How does a helical binder hold on to a surface that is greasy in some places and polar in others? The site on this target, an exodeoxyribonuclease X-like C-terminal domain-containing protein from Lactobacillales, combines nonpolar side chains that favor burial with strand edges and loops that need hydrogen-bond partners.

Target sequence: MQEVVERAEHSPISIIENLDMGSVQGQLQSIKKFQTIVNESLVEEQDYGVIPGTQKPTLLKPGAEKILMLLGLTSEYKVIDKVEDYDEGFFVYTVEASLYKNNQLITQGLGSANTKENRYKNQNAYTLQNTVLKMAKKRAQVDATLTVGSLSNVFTQDIEDIKDFNRREQMETMNSGDAGSMKVTFGKYKGQTLGEIFKQDKSYLEWLKDNAKKPEMKQAAEMVLNGTSDKQESSSRPKPEHKSPTKKQLEAIEDLFEKLSSVKQTSKQEILSENKIKDLNSLNTEQATRFIKKLQKDLDAAVADNMTEIAMTDNDLPF

Starting binder, 63 residues: SNQERIAELQAEQQALKRELAETQAALAASDDPKERKRLRKRISELEYRIGEITFQIIALAGQ

Modelled complex:
């Protein structure tokens, strides 16, 4: 079953309306003129990244959006394939981007992402479904954009295991849960999450926002301080044949309990009581997955509420 | 008409995209350095032609 995930609805002003398409030379000149405009309009480190050891710059999401705007293209996104393995905690999404001009389909692109990618190695897969879906959508957008005007000769998307590129992609898809669970790798709070640090020492997060060397740390600190939430609705129909939650599901639930306790001053027992759960092992794998999704939603809401409350009443650290 | 021309270009685009997918699969399966070089060259040629056709469709759709 395929559903529209997102539609971009504006029609940007096109700046390449005087193309000579009546001759081969006119077509080639128009493509080169477009490529020149793209090179002059895109900003390094914002719209594209240069990664040492590669021959082509890597197109980033903001760069793709600028190119679509320059051409007057609108976009539509659909999930065309998915794997949701709740027993193994393995989620894959394949998204199709469709580009339109004046309601005419121009081209399509494909993007896929999954919870076993190296960038997610140290994160719990059950908390990553929205992140992976957003990554698939971004990859589809860039793929479709690169087909236009022979931009594949100028930019690439195919870069793996390069730390700077993984960092920039991570920043593009980071949600509030990802931000709060990011650990500091140095200093007084080494090994603690930003969520934990926010509870203990908000001024350290403000210092990180302004002074951290790593851009992803700056963004994560800013997101925790601002309490941004980015939750999308999804549906699933897991099977009840599995009698106990998996070890990975139990780990995800415990991680969410710790985060919720940091933010809401709520005990594990209170959370269980509110959800009418006597014992986590009484859940089946389907019920455990639904509980994980609910806890993530509650965490995102609590982070947002605490940021609003701090702005109005209190500077203490919520997590 | 422009719509007939766009349809012709879209048919060519789809045929080239199929060949591109097949060529990419062949590259992923190949261990021969000479074959891999030929396949990468063909992939570049296909990507360039698909880009040209896509650009023509954009121009016609904007008229």
């Amino acid at each position: 079953m395929q559903e529209v995930v997102e539609r971009a609805e504006h029609s940007p002003i096109s700046i390449i309306e005087n193309l000579d398409m009546g001759s081969v030379q006119g077509q080639l000149q128009s493509i080169k003129k477009f490529q020149t405009i793209v090179n002059e309009s895109l900003v390094e480190e914002q719209d594209y990244g240069v990664i040492p050891g590669t021959q082509k710059p890597t197109l980033l999401k903001p760069g793709a959006e600028k190119i679509l705007m320059l051409l007057g293209l609108t976009s539509e996104y659909k999930v065309i394939d998915k794997v949701e393995d709740y027993d193994e905690g393995f989620f894959v999404y394949t998204v199709e981007a469709s580009l339109y001009k004046n309601n005419q389909l121009i081209t399509q692109g494909l993007g896929s992402a999954n919870t076993k990618e190296n960038r997610y190695k140290n994160q719990n897969a059950y908390t990553l479904q929205n992140t992976v879906l957003k990554m698939a959508k971004k990859r589809a957008q860039v793929d479709a954009t690169l087909t236009v005007g022979s931009l594949s000769n100028v930019f690439t998307q195919d870069i793996e295991d390069i730390k700077d590129f993984n960092r920039r992609e991570q920043m593009e898809t980071m949600n509030s849960g990802d931000a709060g669970s990011m650990k500091v790798t140095f200093g007084k709070y080494k090994g603690q999450t930003l969520g934990e640090i926010f509870k203990q020492d908000k001024s350290y997060l403000e210092w990180l926002k302004d002074n951290a060397k790593k851009p992803e740390m700056k963004q994560a600190a800013e997101m925790v301080l601002n309490g941004t939430s980015d939750k999308q609705e999804s549906s699933s129909r897991p099977k009840p044949e599995h009698k106990s939650p998996t070890k990975k599901q139990l780990e995800a639930i415990e991680d969410l309990f710790e985060k919720l306790s940091s933010v809401k001053q709520t005990s594990k027992q209170e959370i269980l009581s509110e959800n009418k759960i006597k014992d986590l092992n009484s859940l089946n794998t389907e019920q455990a997955t639904r509980f994980i999704k609910k806890l993530q939603k509650d965490l995102d809401a609590a982070v947002a509420d605490n940021m609003t409350e701090i702005a109005m009443t209190d500077n203490d650290l919520p997590f | 008409s422009n719509q007939e021309r766009i349809a012709e270009l879209q048919a060519e685009q789809q045929a080239l995209k199929r060949e591109l997918a097949e060529t990419q699969a062949a590259l992923a399966a190949s261990d021969d350095p000479k074959e891999r070089k030929r396949l990468r060259k063909r992939i570049s040629e296909l990507e360039y032609r698909i880009g040209e056709i896509t650009f023509q469709i954009i121009a016609l759709a904007g008229q």

The binder's first helix hydrogen-bonds to the target strand from Leu105 to Gln108. Its second helix sets Phe55 among target Ile16, Leu19, Ile31 and Phe34. Nothing here is measured: all structures and all effects on binding are a model's predictions. Each mutant is compared with the parent sequence, the best design up to that point.

Q: What happens with Ile58→Leu, on the binder's second helix?

A: The mutant is a better predicted binder. Isoleucine rests against target Lys101, Ile106 and Val148; leucine keeps Lys101 and Ile106 but trades Val148 for Leu71. These side chains are isomers, so the gain probably reflects shape, or leucine's greater ease in a helix. Leu58 enters the parent sequence.

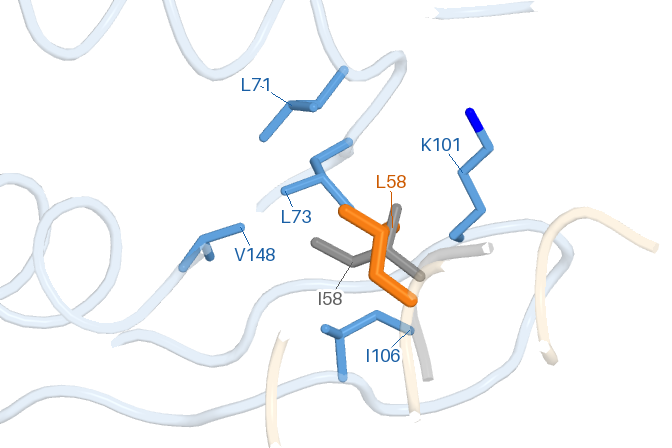
Ile58→Leu among target Leu71, Leu73, Lys101, Ile106 and Val148, with the old side chain gray, the new one orange and target residues blue. The close-ups each come from a single predicted structure, whose polar contacts are dashed; a bond that most other predictions lack is treated as absent in the text.

Q: What about Glu52→Lys together with Leu58→Ile?

A: Predicted binding is weaker. Glu52 lies against target Ile31, whereas lysine only grazes Gln27, Ile31 and Ser150. Ile58 gives up target Leu71 for Leu73 and Val148. Restoring the less favored isomer could explain the decline by itself, so the lysine's effect is unclear. Neither is kept.

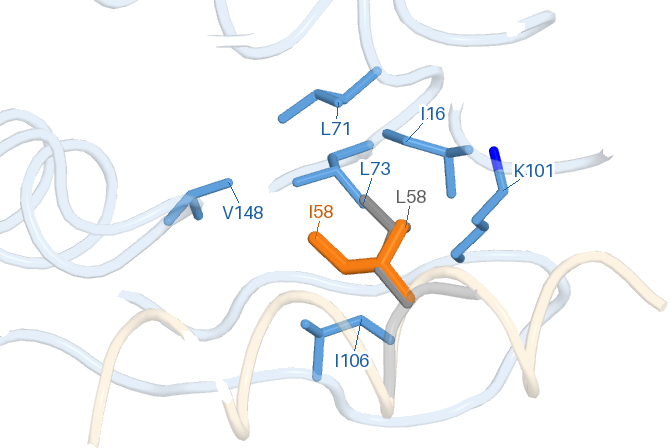
Leu58→Ile near target Leu71, Leu73, Ile106 and Val148, with the old binder laid onto the new pose.

Q: How does Glu47→Arg, also on the second helix, fare?

A: It is far inferior by the score. Glutamate only brushes target Ser152, yet with arginine the binder has no reliable modelled placement. So light a contact does not explain so large a loss, though the added bulk or positive charge may be poorly tolerated. Glu47 stays.

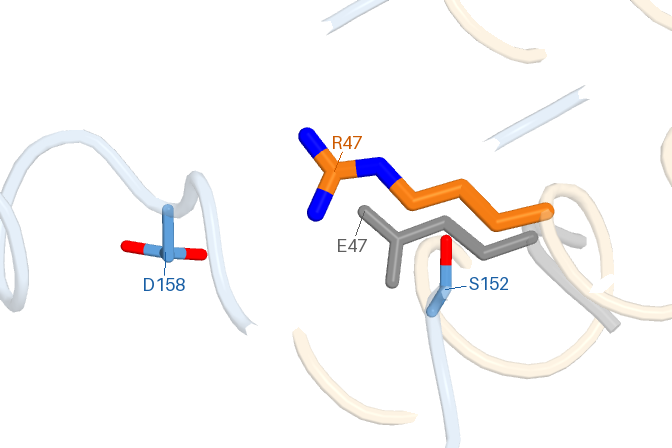
Glu47→Arg beside target Ser152 and Asp158.

Q: Suppose we combine Lys17→Arg in the first helix with Phe55→Pro in the second?

A: The modelled interaction gets much weaker, and the complex can no longer be placed with confidence. In the parent sequence, Lys17 hydrogen-bonds to target Thr107 and the Gln108 backbone, while Phe55 nestles against Leu19, Ser30, Ile31, Phe34 and Gly149. Proline is the likelier cause, since it removes the aromatic ring and lacks the amide hydrogen a helix needs, but the pair does not separate the effects. Both are dropped.

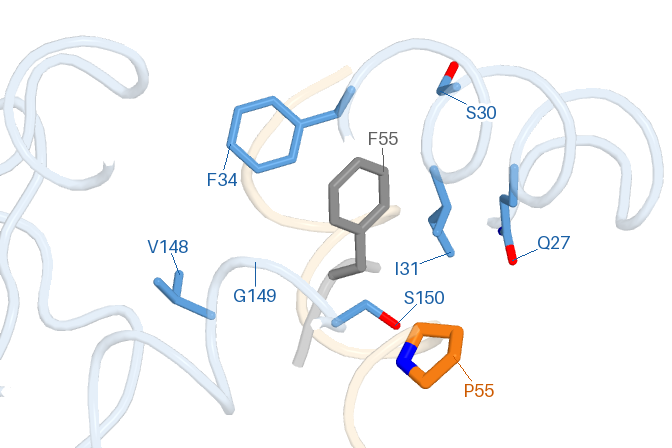
Phe55→Pro with target Ser30, Ile31, Phe34, Val148 and Gly149.

Q: What follows from Lys17→Met with Tyr48→Phe?

A: This pair is computed to be favorable. Methionine forfeits the lysine's hydrogen bonds and merely skims target Thr107, Gln108 and Thr147. Phe48 retains the backbone hydrogen bond to target Ser150, while its ring shifts from Ser150 to Leu28. Binder Gln56 also stops packing against target Gln27. A ring without a hydroxyl may suit a leucine neighbor, though neither replacement can be credited alone. Both carry forward.

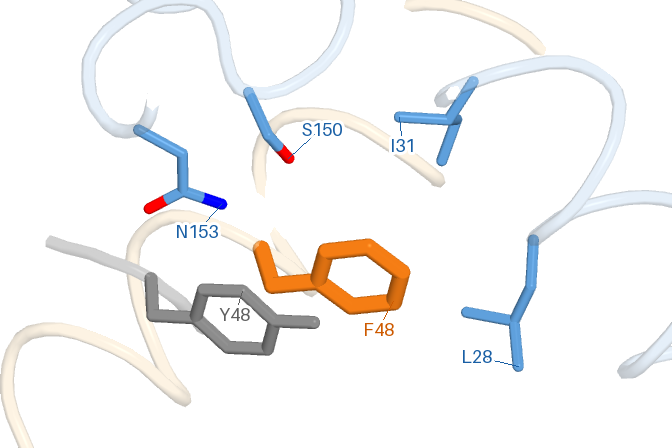
Tyr48→Phe near target Leu28, Ile31, Ser150 and Asn153.

Q: And Phe48→Gln with Leu58→Ile?

A: The result is a poorer predicted binder. Gln48 preserves the backbone bond to target Ser150 but loses Leu28. Ile58 adds target Leu73 and Val148 to the leucine's partners. Elsewhere, binder Gly51 gains a backbone hydrogen bond to target Gly149, Gln56 regains Gln27, and Ala59 takes over from Leu60 against target Met21. Extra contacts evidently need not help; the missing ring, the isoleucine or both may outweigh them. The parent sequence stands.

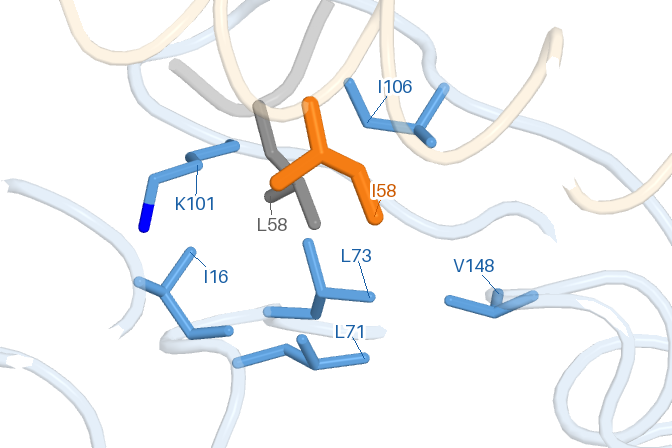
Leu58→Ile among target Ile16, Leu71, Leu73, Lys101, Ile106 and Val148.

Q: What do Gln13→Phe, Glu47→Gln and Ile50→Met do together?

A: Predicted binding gets weaker. Phe13 leans on target Thr107 but cannot make the glutamine's hydrogen bond to the Ile106 backbone. Glu47, which in this parent bonds to target Ser150 and Ser152, gives way to a glutamine that scarcely meets them. Position 50 remains at the fringe of target Thr147. Binder Gln14 gains a hydrogen bond to target Gln108, and Thr54 gains one to Gly149 while leaving Thr107. Losing the bond to the strand edge is a plausible cost, though not an isolated one. None is retained.

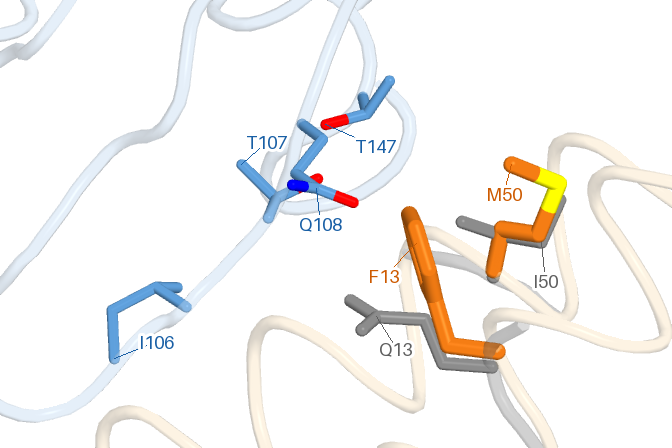
Gln13→Phe and Ile50→Met with target Ile106, Thr107, Gln108 and Thr147.

Q: What is the effect of Ser44→Lys on the second helix?

A: Predicted binding is essentially unchanged. Neither side chain has a lasting contact with the target, so the new charge presumably faces solvent. The parent sequence keeps serine.

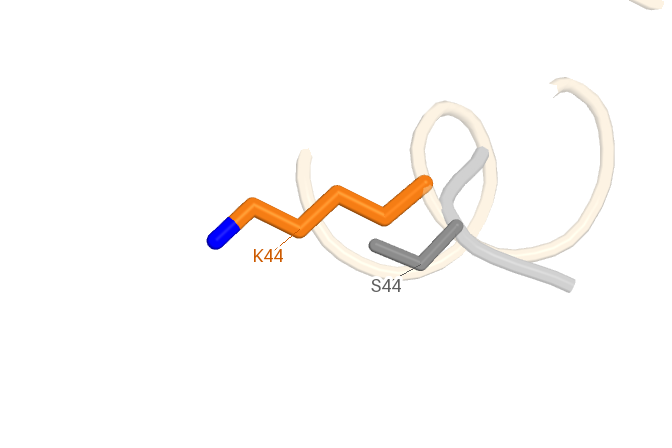
Ser44→Lys, with no target residue close enough to be drawn.

Q: What if Gly51→Arg accompanies Glu52→Phe?

A: The combination is computed to be unfavorable. Gly51 lightly meets target Thr147, Gly149 and Ser150; arginine presses against Thr147, Ser150 and Ser152 and hydrogen-bonds to the last. Phe52 extends the contact with target Ile31 to Gln27 and Leu28, and binder Gln13 gains a bond to target Thr107. These gains do not explain the result. Perhaps the helix needs a small residue at 51 to lie close to the target's loop. Both replacements are discarded.

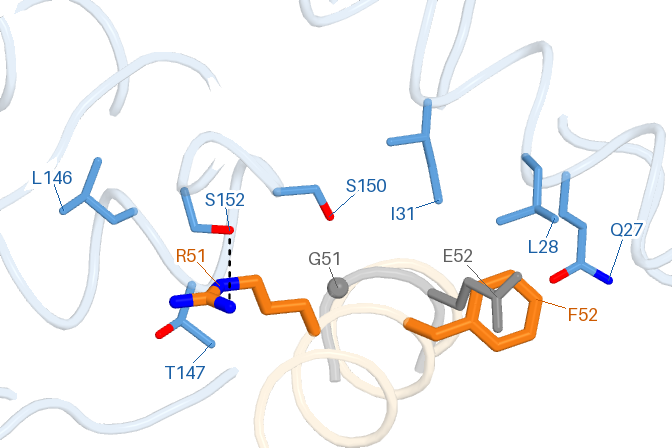
Gly51→Arg and Glu52→Phe near target Gln27, Leu28, Ile31, Thr147, Ser150 and Ser152.

Q: How do Arg5→Pro and Glu52→Leu compare with the parent sequence?

A: The modelled interaction gets stronger. Position 5, near the start of the first helix where proline is more easily accommodated, has no steady target partner before or after. Leu52 keeps target Ile31 and adds Gln27. Putting hydrocarbon in place of a carboxylate beside isoleucine plausibly helps, although the proline may contribute. Both are adopted.

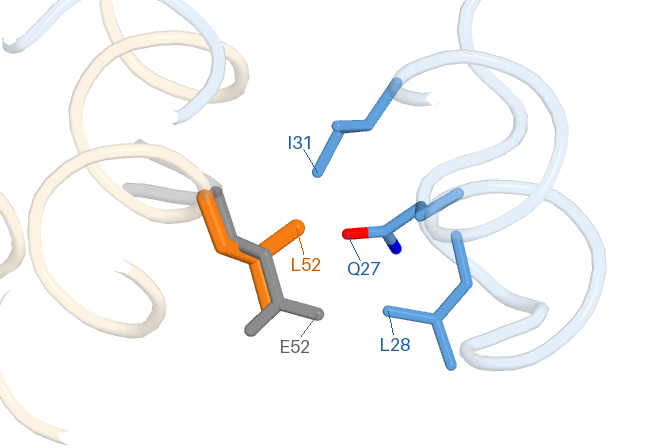
Glu52→Leu beside target Gln27, Leu28 and Ile31.

Q: What does Ser44→Lys do in this new background?

A: The two sequences are about level by the score. Lysine, like serine, again finds no persistent partner on the target, and it is not taken up.

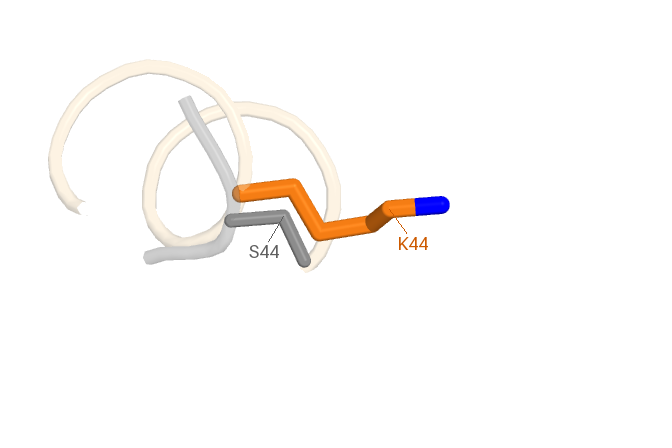
Ser44→Lys, shown without target residues because none lies near enough.

Q: What about Glu47→Gln by itself?

A: The modelled interaction hardly changes. Here glutamate only grazes target Ser150 and Ser152, and glutamine does likewise while also brushing Asn153. The negative charge therefore seems dispensable, which suggests that arginine's problem is its size or positive charge. It also hints that the earlier triple mutant suffered at 13 or 50, though its parent differed. Glu47 remains.

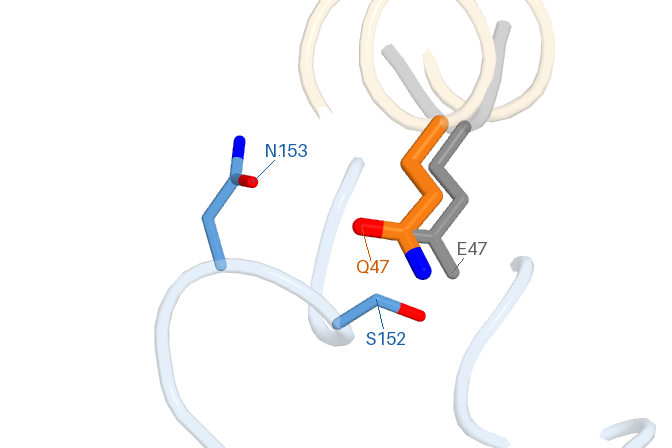
Glu47→Gln next to target Ser152 and Asn153.

Q: How does Leu52→Val turn out?

A: It is about as good a predicted binder as the parent sequence. The shorter valine loses target Gln27 but still covers Ile31, suggesting that Ile31 is the more useful partner. Leucine stays.

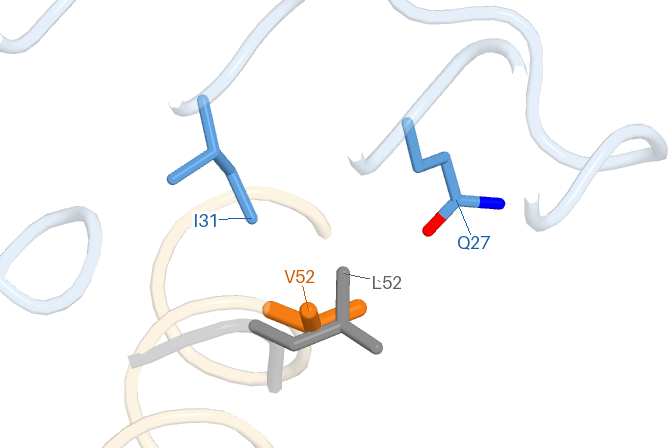
Leu52→Val with target Gln27 and Ile31.

Q: What comes of Leu16→Thr in the binder's first helix, with Arg40→Ser and Ser44→Lys in its second?

A: Predicted binding is stronger. Binder positions 16 and 40 make no sustained target contact in either form. Lys44 now just reaches target Asn153, and binder Ile50 settles against Thr147. These small changes do not clearly explain the gain. Since Lys44 alone is neutral, the other replacements or the combination probably matter, perhaps by adjusting how the helices sit. All three are kept.

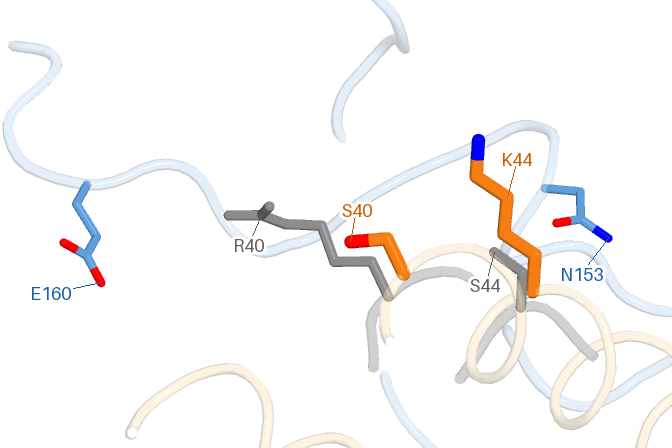
Ser44→Lys and Arg40→Ser near target Asn153 and Glu160.

This last mutant is the best overall, a far better predicted binder than the start, with a confidently modelled interface. It carries Arg5→Pro, Leu16→Thr, Lys17→Met, Arg40→Ser, Ser44→Lys, Tyr48→Phe, Glu52→Leu and Ile58→Leu.

Final binder: SNQEPIAELQAEQQATMRELAETQAALAASDDPKERKRLSKRIKELEFRIGLITFQILALAGQ

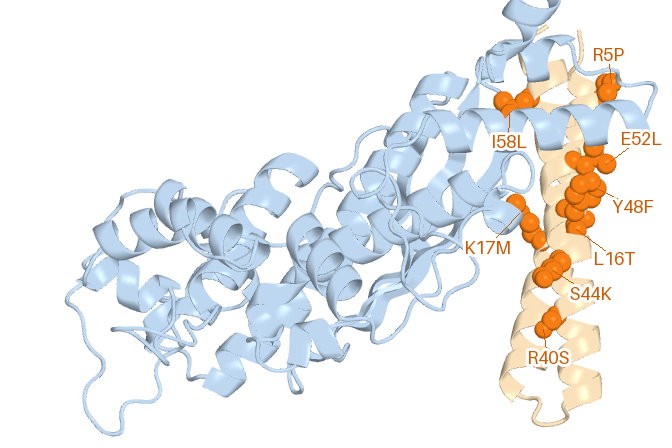
The whole final complex, with the target pale blue, the binder pale orange and side chains that differ from the start as orange spheres.

What, then, does this target want? The predictions favor a nonpolar face on the binder's second helix, centered on Phe55 against target Ile15, Ile16, Leu19, Ile31, Phe34 and Val148. They prefer leucine to isoleucine at binder position 58, beside target Lys101 and Ile106, and accept leucine or valine at 52, over target Ile31. Phenylalanine suits 48, although its ring ends up against target Ser150 rather than Leu28. Binder Thr54, Ile57, Ala59 and Leu60 extend the packing, but are never varied.

Around this core, the favored design keeps hydrogen bonds from binder Gln10 and Gln13 to the target's strand backbone, from Gln56 to target Gln27, and from the backbone of 47 and 61 to target Ser150 and Asn102. Glutamate or glutamine serves at 47, where the predictions argue strongly against arginine. On the less direct evidence of combined replacements, they also discourage proline at 55, phenylalanine at 13, and bulky residues at 51 and 52 together.